Engineer: The target is a bacterial thioesterase. Its site comprises a strand edge, a neighbouring helix and the N-terminal tail.

Target: MRIEIPEYKKWVHEMRFKVRWGDMDAMGHVNNAMYFRYLETARIDWMVEAGMAPTPGGQGPVIVNAFCNFHQQLAYPDEVLLKMYVSDPGRTTFETWGTMERISEPGVICAAGGGTVIWVDFPRQKAIELPGWVREMVGAGTSPG

Starting binder: HPNPAELLSAEIERKEENGITFFELSGVVREKGRRIPWMVQVLTREEAEEALEQLREIVARLN

Predicted complex (target, then binder):
């Protein structure tokens, strides 16, 4: 698993959200686990939008392995833009990435992370090749960088 | 180099959540006087150790 966001990646989604008071821990900052939740929400939102929702008795995406770094603390109240990217289609996998920045400071990355998607045949519980339409969606775009 | 980047700490911990065993690398990097936490969650200890090596390489490149 790579823990650095790649230069070549496809921007596929964004999520704008307000930090909730309940996202904070006793130290007055967003709990580190919540950053993984924000990344997860953006991935699921994109996957649903892209038609990747798992079909009972069929096939679909499973998320494994994740990382995040925390360059700046987030706290309530604030508003955040999460940009989501994909890259590196393999035989059964592709990579997802996310960056978080405050609406008040565009371009200043507060946190960045990623996670690996594995394509699974659910009845067999086995990793299978990415469908051609998924591979094209993940790998077809060019990112100007 | 004033204020060289440094890996201040790194710990790999076995965790269980929702019946799934995983490994969590928690690192702290000092960069330009700031402490930047990193967290990596992977399925095997080997993968956590590989992530730690990547984190060391990232720190080296900051200098």
């Amino acid at each position: 698993m790579r823990i650095e966001i790649p230069e070549y990646k496809k921007w596929v989604h964004e999520m704008r959200f307000k930090v909730r008071w309940g996202d904070m821990d006793a130290m007055g900052h967003v709990n580190n686990a919540m950053y993984f939740r924000y990344l997860e929400t953006a991935r699921i939102d994109w996957m649903v939008e892209a038609g990747m929702a798992p079909t009972p008795g069929g096939q679909g995406p499973v998320i494994v392995n994740a990382f995040c770094n925390f360059h700046q603390q987030l706290a309530y109240p604030d508003e955040v833009l999460l940009k989501m990217y994909v890259s590196d289609p393999g035989r059964t996998t592709f990579e997802t990435w996310g960056t978080m920045e405050r609406i008040s400071e565009p371009g200043v990355i507060c946190a960045a992370g990623g996670g690996t998607v594995i394509w699974v045949d659910f009845p067999r519980q086995k990793a299978i090749e990415l469908p051609g339409w998924v591979r094209e969606m993940v790998g077809a775009g060019t990112s100007p960088g | 180099h004033p204020n060289p980047a440094e890996l201040l700490s790194a710990e790999i911990e076995r965790k269980e959540e929702n019946g799934i065993t995983f490994f969590e690398l928690s690192g702290v990097v000092r960069e330009k006087g700031r402490r930047i936490p990193w967290m990596v969650q992977v399925l095997t200890r080997e993968e956590a150790e590989e992530a730690l090596e990547q984190l060391r390489e990232i720190v080296a490149r900051l200098n």

Analyst: Every structure and binding effect here is computed, not measured. The binder's third strand pairs with the target's A66, C68 and F70, while its helix meets the tail. I'll call binder residues positions, keeping names like F70 for the target. The best design so far is the template.

Engineer: What about M to N at position 39 and I to V at 58? The methionine touches F36 and F70, the isoleucine I3 and E4.

Analyst: Predicted binding is greatly reduced, with no reliable pose. Both changes remove hydrophobic surface, so either could be responsible.

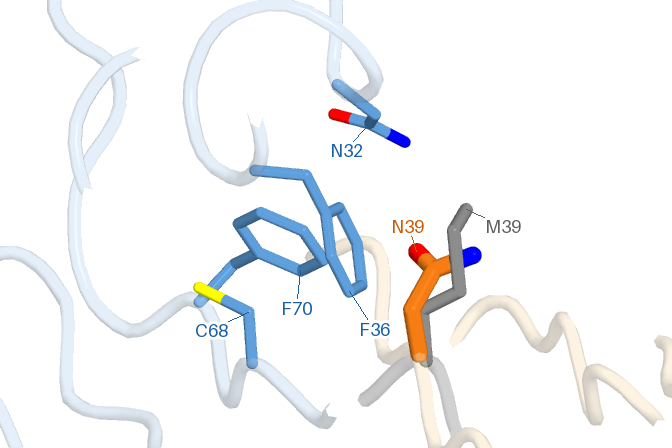
Position 39, M (gray) to N (orange), with target N32, F36, C68 and F70 (blue). The close-ups each come from a single predicted structure, whose polar contacts are dashed; the text follows the consensus of the predictions, so the two can differ.

Engineer: And M to I at position 39, with N to D at 18, which has no steady target contact?

Analyst: This ranks far better, and both changes enter the template. Isoleucine keeps F36, F70 and the backbone bond to C68, and adds N32. Position 40 gains M1, while 42 and 43 lose their hold around V64 and N65. A branched, strand-favoring side chain plausibly helps, though neither change is isolated.

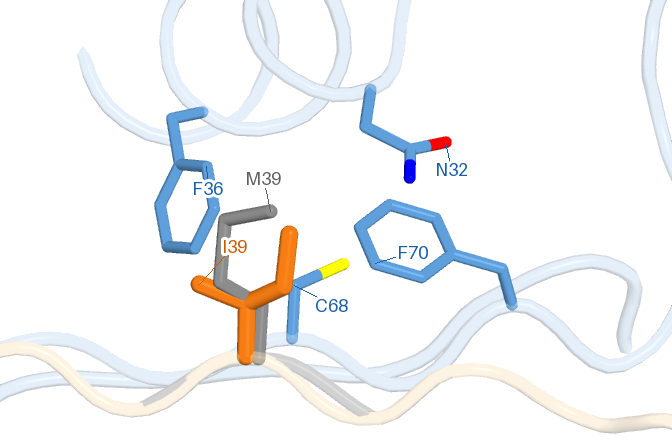
M to I at position 39, with target N32, F36, C68 and F70.

Engineer: Then I to A at position 39, with L to M at 55, which grazes I3?

Analyst: That is expected to reduce affinity. Methionine rests against I3, but alanine cannot reach N32 and probably underfills the space beside the phenylalanines.

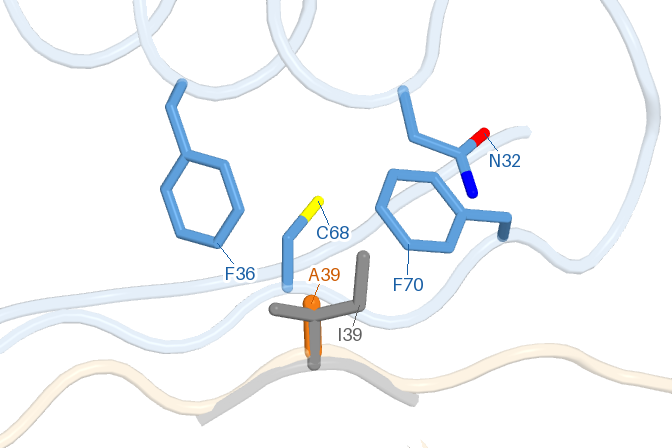
I to A at position 39, with target N32, F36, C68 and F70.

Engineer: Take R to Y at position 35, which has no lasting contact, and A to K at 51, which brushes I3.

Analyst: The design ranks far worse and cannot be placed confidently. Lysine may crowd the target's tail and put charge beside a hydrophobic residue.

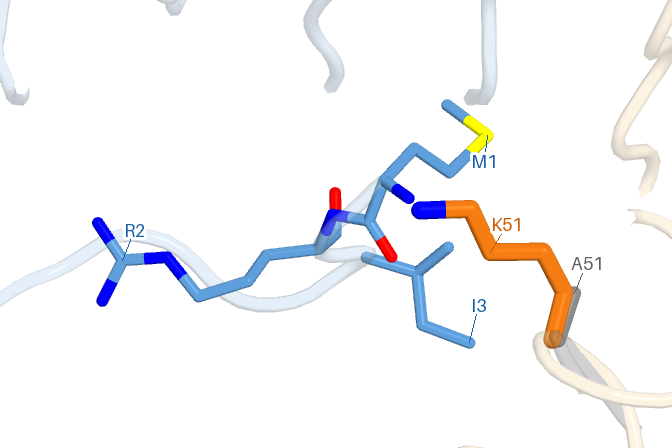
A to K at position 51, overlaid on the template's pose, with target M1, R2 and I3.

Engineer: How about A to W at position 51, plus P to L at 37, where proline touches F70 and bonds to its backbone?

Analyst: The modelled interface deteriorates sharply. Leucine preserves those contacts and tryptophan reaches M1 and I3, but position 40 loses both, and 54 loses its hydrogen bond to I3. The large ring seems to dislodge the tail.

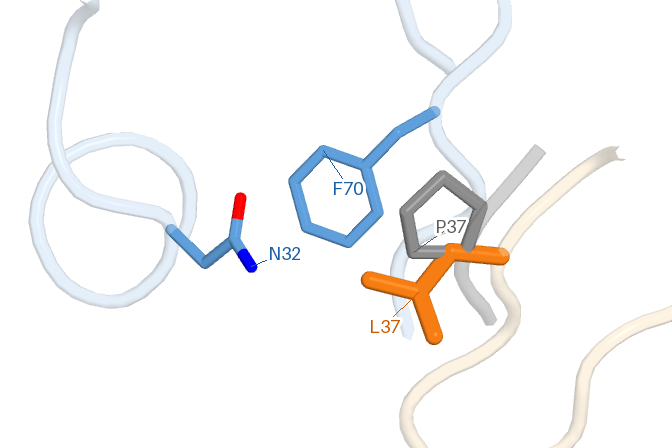
P to L at position 37, with target N32 and F70.

Engineer: And P to M at position 37, with R to V at 34, whose arginine hydrogen-bonds to H71's backbone?

Analyst: Predicted binding is improved, and the template takes both changes. Methionine keeps the F70 contacts and valine makes no steady contact, so contacts don't explain the gain. Both residues may suit the strand better.

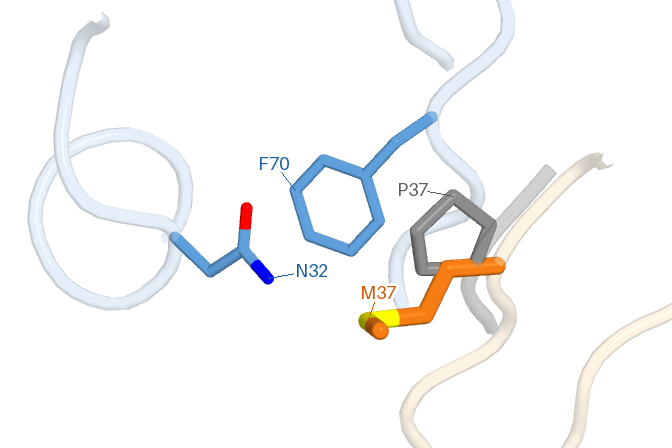
P to M at position 37, with target N32 and F70.

Engineer: Consider V to F at position 40 and Q to A at 54. Valine touches M1, I3 and F67; glutamine touches I3 and bonds to the backbones of M1 and I3.

Analyst: This is expected to be a much weaker binder. Phenylalanine keeps valine's partners, and alanine still touches I3, but the hydrogen bonds vanish. That may loosen the tail, though the ring could also crowd it.

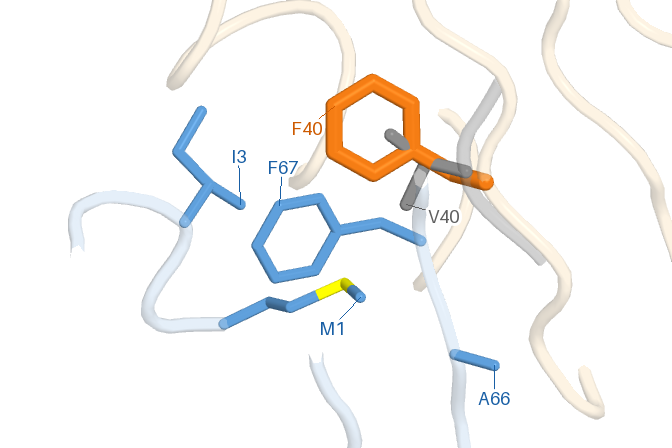
V to F at position 40, with target M1, I3, A66 and F67.

Engineer: What of I to L at position 39, beside N32 and the phenylalanines, and I to E at 58, against I3 and E4?

Analyst: It ranks far worse, without a dependable pose. Glutamate could repel E4, so leucine's own effect is unclear.

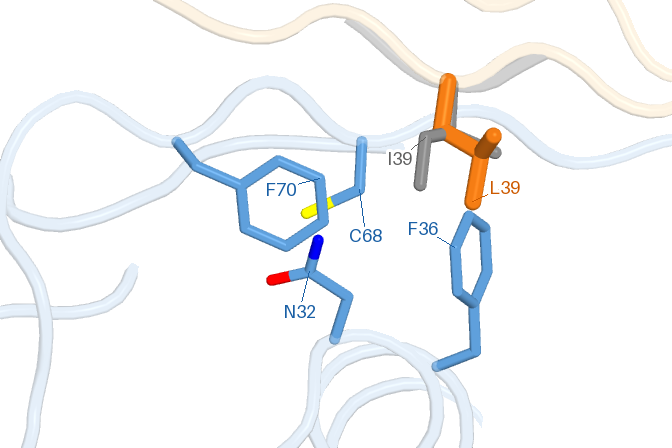
I to L at position 39, overlaid on the template's pose, with target N32, F36, C68 and F70.

Engineer: And I to S at position 39, with R to H at 61, which forms a salt bridge with E4?

Analyst: Predicted binding is greatly reduced. Serine misses N32, histidine loses E4, and position 54 loses its bond to I3. Poorer packing and the missing charge pair probably both matter.

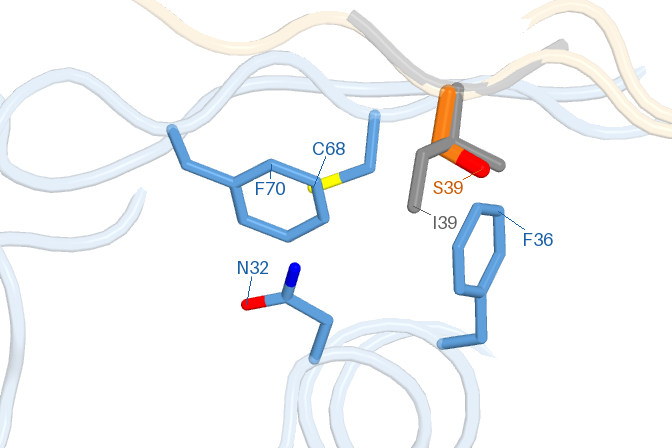
I to S at position 39, with target N32, F36, C68 and F70.

Engineer: Suppose M to G at position 37 and I back to M at 39, both now touching F70.

Analyst: The modelled interface deteriorates markedly. The backbone bonds survive, but glycine has no side chain to cover F70, and methionine misses N32. Glycine's flexibility may also unsettle the strand.

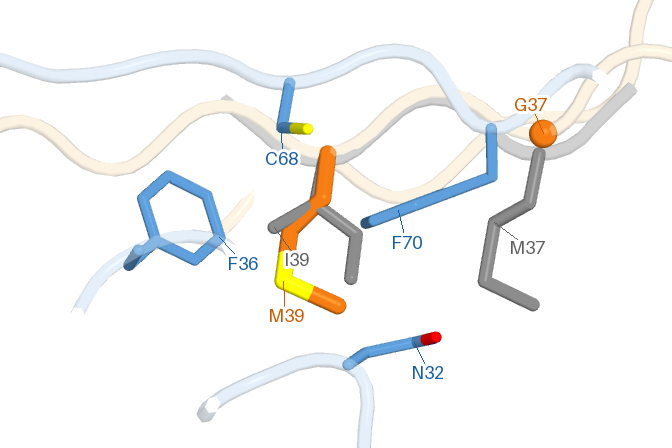
I to M at position 39 and M to G at 37, with target N32, F36, C68 and F70.

Engineer: What about Q to V at position 41, backbone-paired with A66, and Q to I at 54, bonded to the tail?

Analyst: These are expected to reduce affinity greatly, and no trustworthy pose emerges. Isoleucine's side chain cannot hydrogen-bond to the tail, a possible cause shared with the earlier alanine.

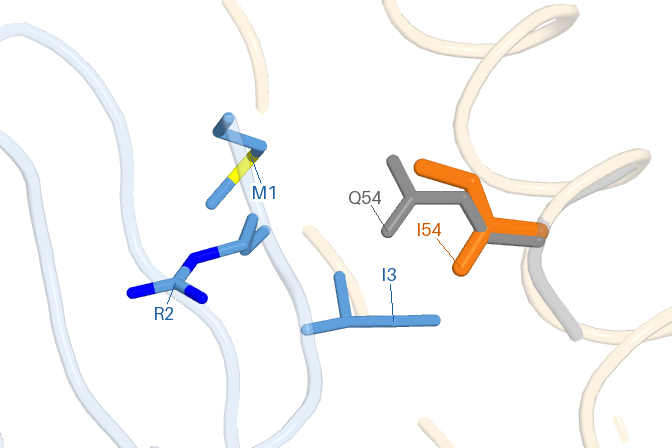
Q to I at position 54, overlaid on the template's pose, with target M1, R2 and I3.

Engineer: Take I to L at position 36, resting on H71, and L to H at 55, skimming I3.

Analyst: That ranks far worse, with uncertain placement. Leucine favors strands less, and histidine may disturb the helix's packing.

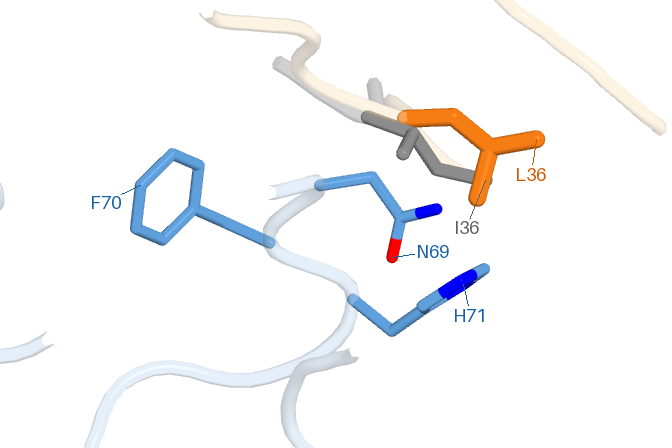
I to L at position 36, overlaid on the template's pose, with target N69, F70 and H71.

Engineer: And I to V at position 36, with V to Y at 42, which lightly touches M1 and N65?

Analyst: A much weaker binder is expected, with no convincing pose. Valine may cover H71 less well, or tyrosine may not fit.

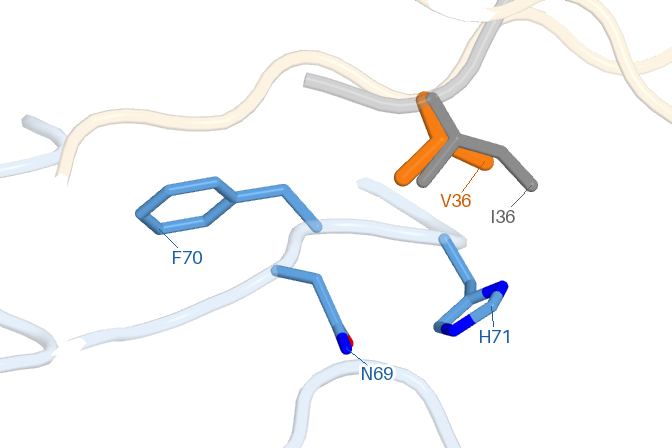
I to V at position 36, overlaid on the template's pose, with target N69, F70 and H71.

Engineer: How about L to Q at position 55, near I3, and R to K at 61, E4's partner?

Analyst: Predicted binding is sharply reduced, and the pose is unresolved. Lysine keeps the charge but has less reach, while polar glutamine may weaken the binder's own packing.

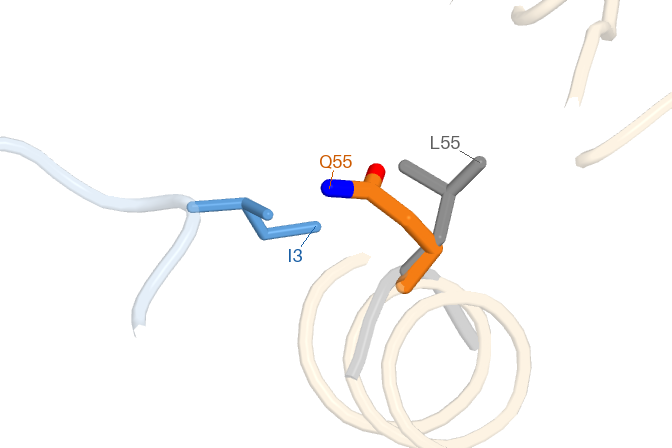
L to Q at position 55, overlaid on the template's pose, with target I3.

Engineer: Consider V to Q at position 40, amid M1, I3 and F67, and L to F at 43, grazing V64.

Analyst: The design ranks far worse and sits differently. Glutamine touches N65 instead, and phenylalanine finds no steady partner. The hydrophobic cluster probably disfavors an amide.

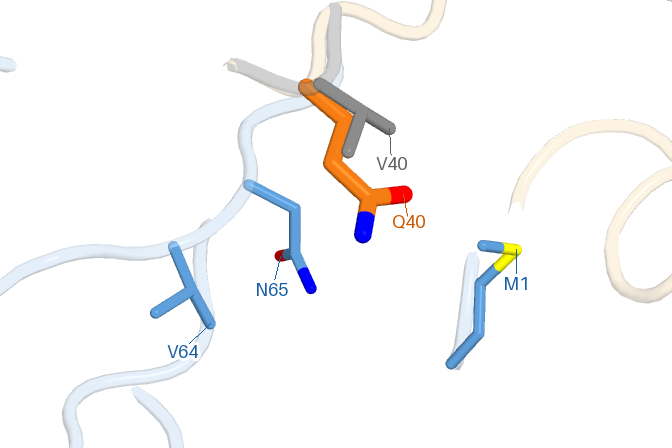
V to Q at position 40, old binder overlaid on the new pose, with target M1, V64 and N65.

Engineer: And Q to N at position 41, paired with A66, plus L to M at 55, beside I3?

Analyst: Predicted binding is greatly reduced, without a credible pose. This methionine allowed a pose earlier, so suspicion falls on asparagine, a poor strand former.

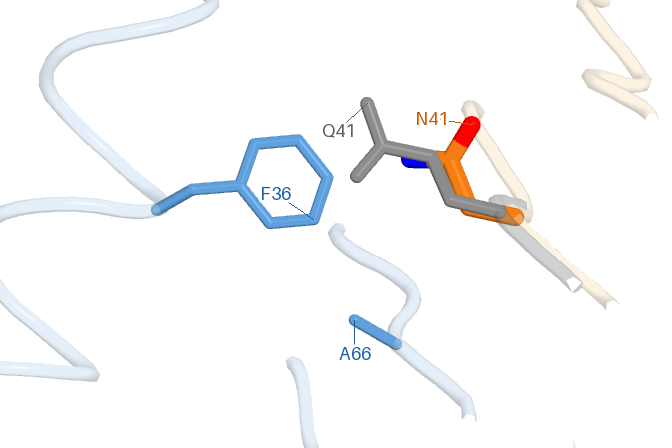
Q to N at position 41, with target F36 and A66.

Engineer: What of W to Y at position 38, which spans I3, F67 and N69, and L to T at 43, near V64?

Analyst: It ranks worse. Threonine still brushes V64, but tyrosine keeps only N69. The smaller ring apparently cannot bridge the target's strand and tail.

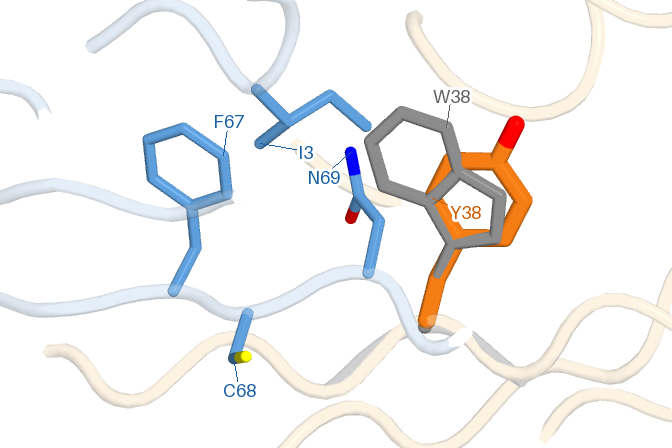
W to Y at position 38, with target I3, F67, C68 and N69.

Engineer: At those same sites, W to E at position 38 and L to I at 43?

Analyst: This is expected to be a far weaker binder, with no reliable placement. Glutamate likely suits hydrophobic I3 and F67 poorly.

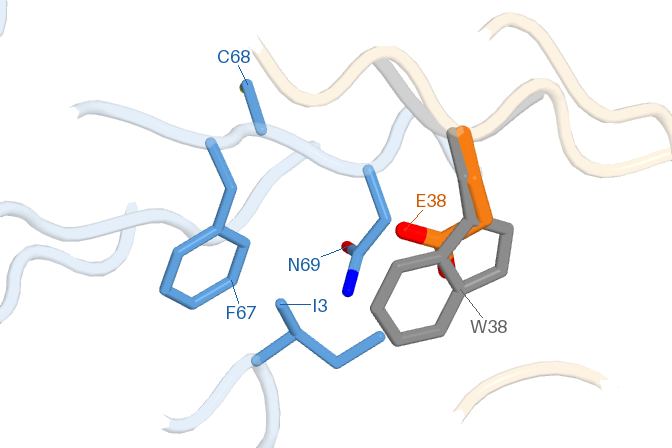
W to E at position 38, overlaid on the template's pose, with target I3, F67, C68 and N69.

Engineer: Which design is best overall?

Analyst: The template with D at position 18, V at 34, M at 37 and I at 39, which ranks far better than the start and has a confidently predicted interface.

Sequence: HPNPAELLSAEIERKEEDGITFFELSGVVREKGVRIMWIVQVLTREEAEEALEQLREIVARLN

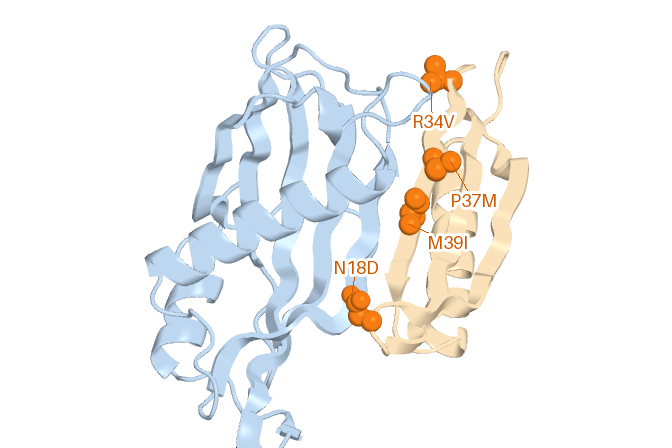
The final complex, target pale blue and binder pale orange, with changed side chains as orange spheres.

Engineer: So what does this target want?

Analyst: The predictions favor a strand that pairs with F70, C68 and A66 through positions 37, 39 and 41, here methionine, isoleucine and glutamine. Hydrophobic side chains line both faces: isoleucines at 36 against H71 and at 39 against N32, F36 and F70, and tryptophan at 38 and valine at 40 against I3 and F67. The helix holds the target's tail with hydrogen-bonding glutamine at 54, isoleucine at 58 and arginine at 61 opposite E4.

Because the changes come in pairs, individual preferences are inferences. Still, the predictions disfavor glycine or asparagine in the pairing strand, small or polar residues at 38 to 40, bulk at 51, and losing the tail's hydrogen bonds or salt bridge.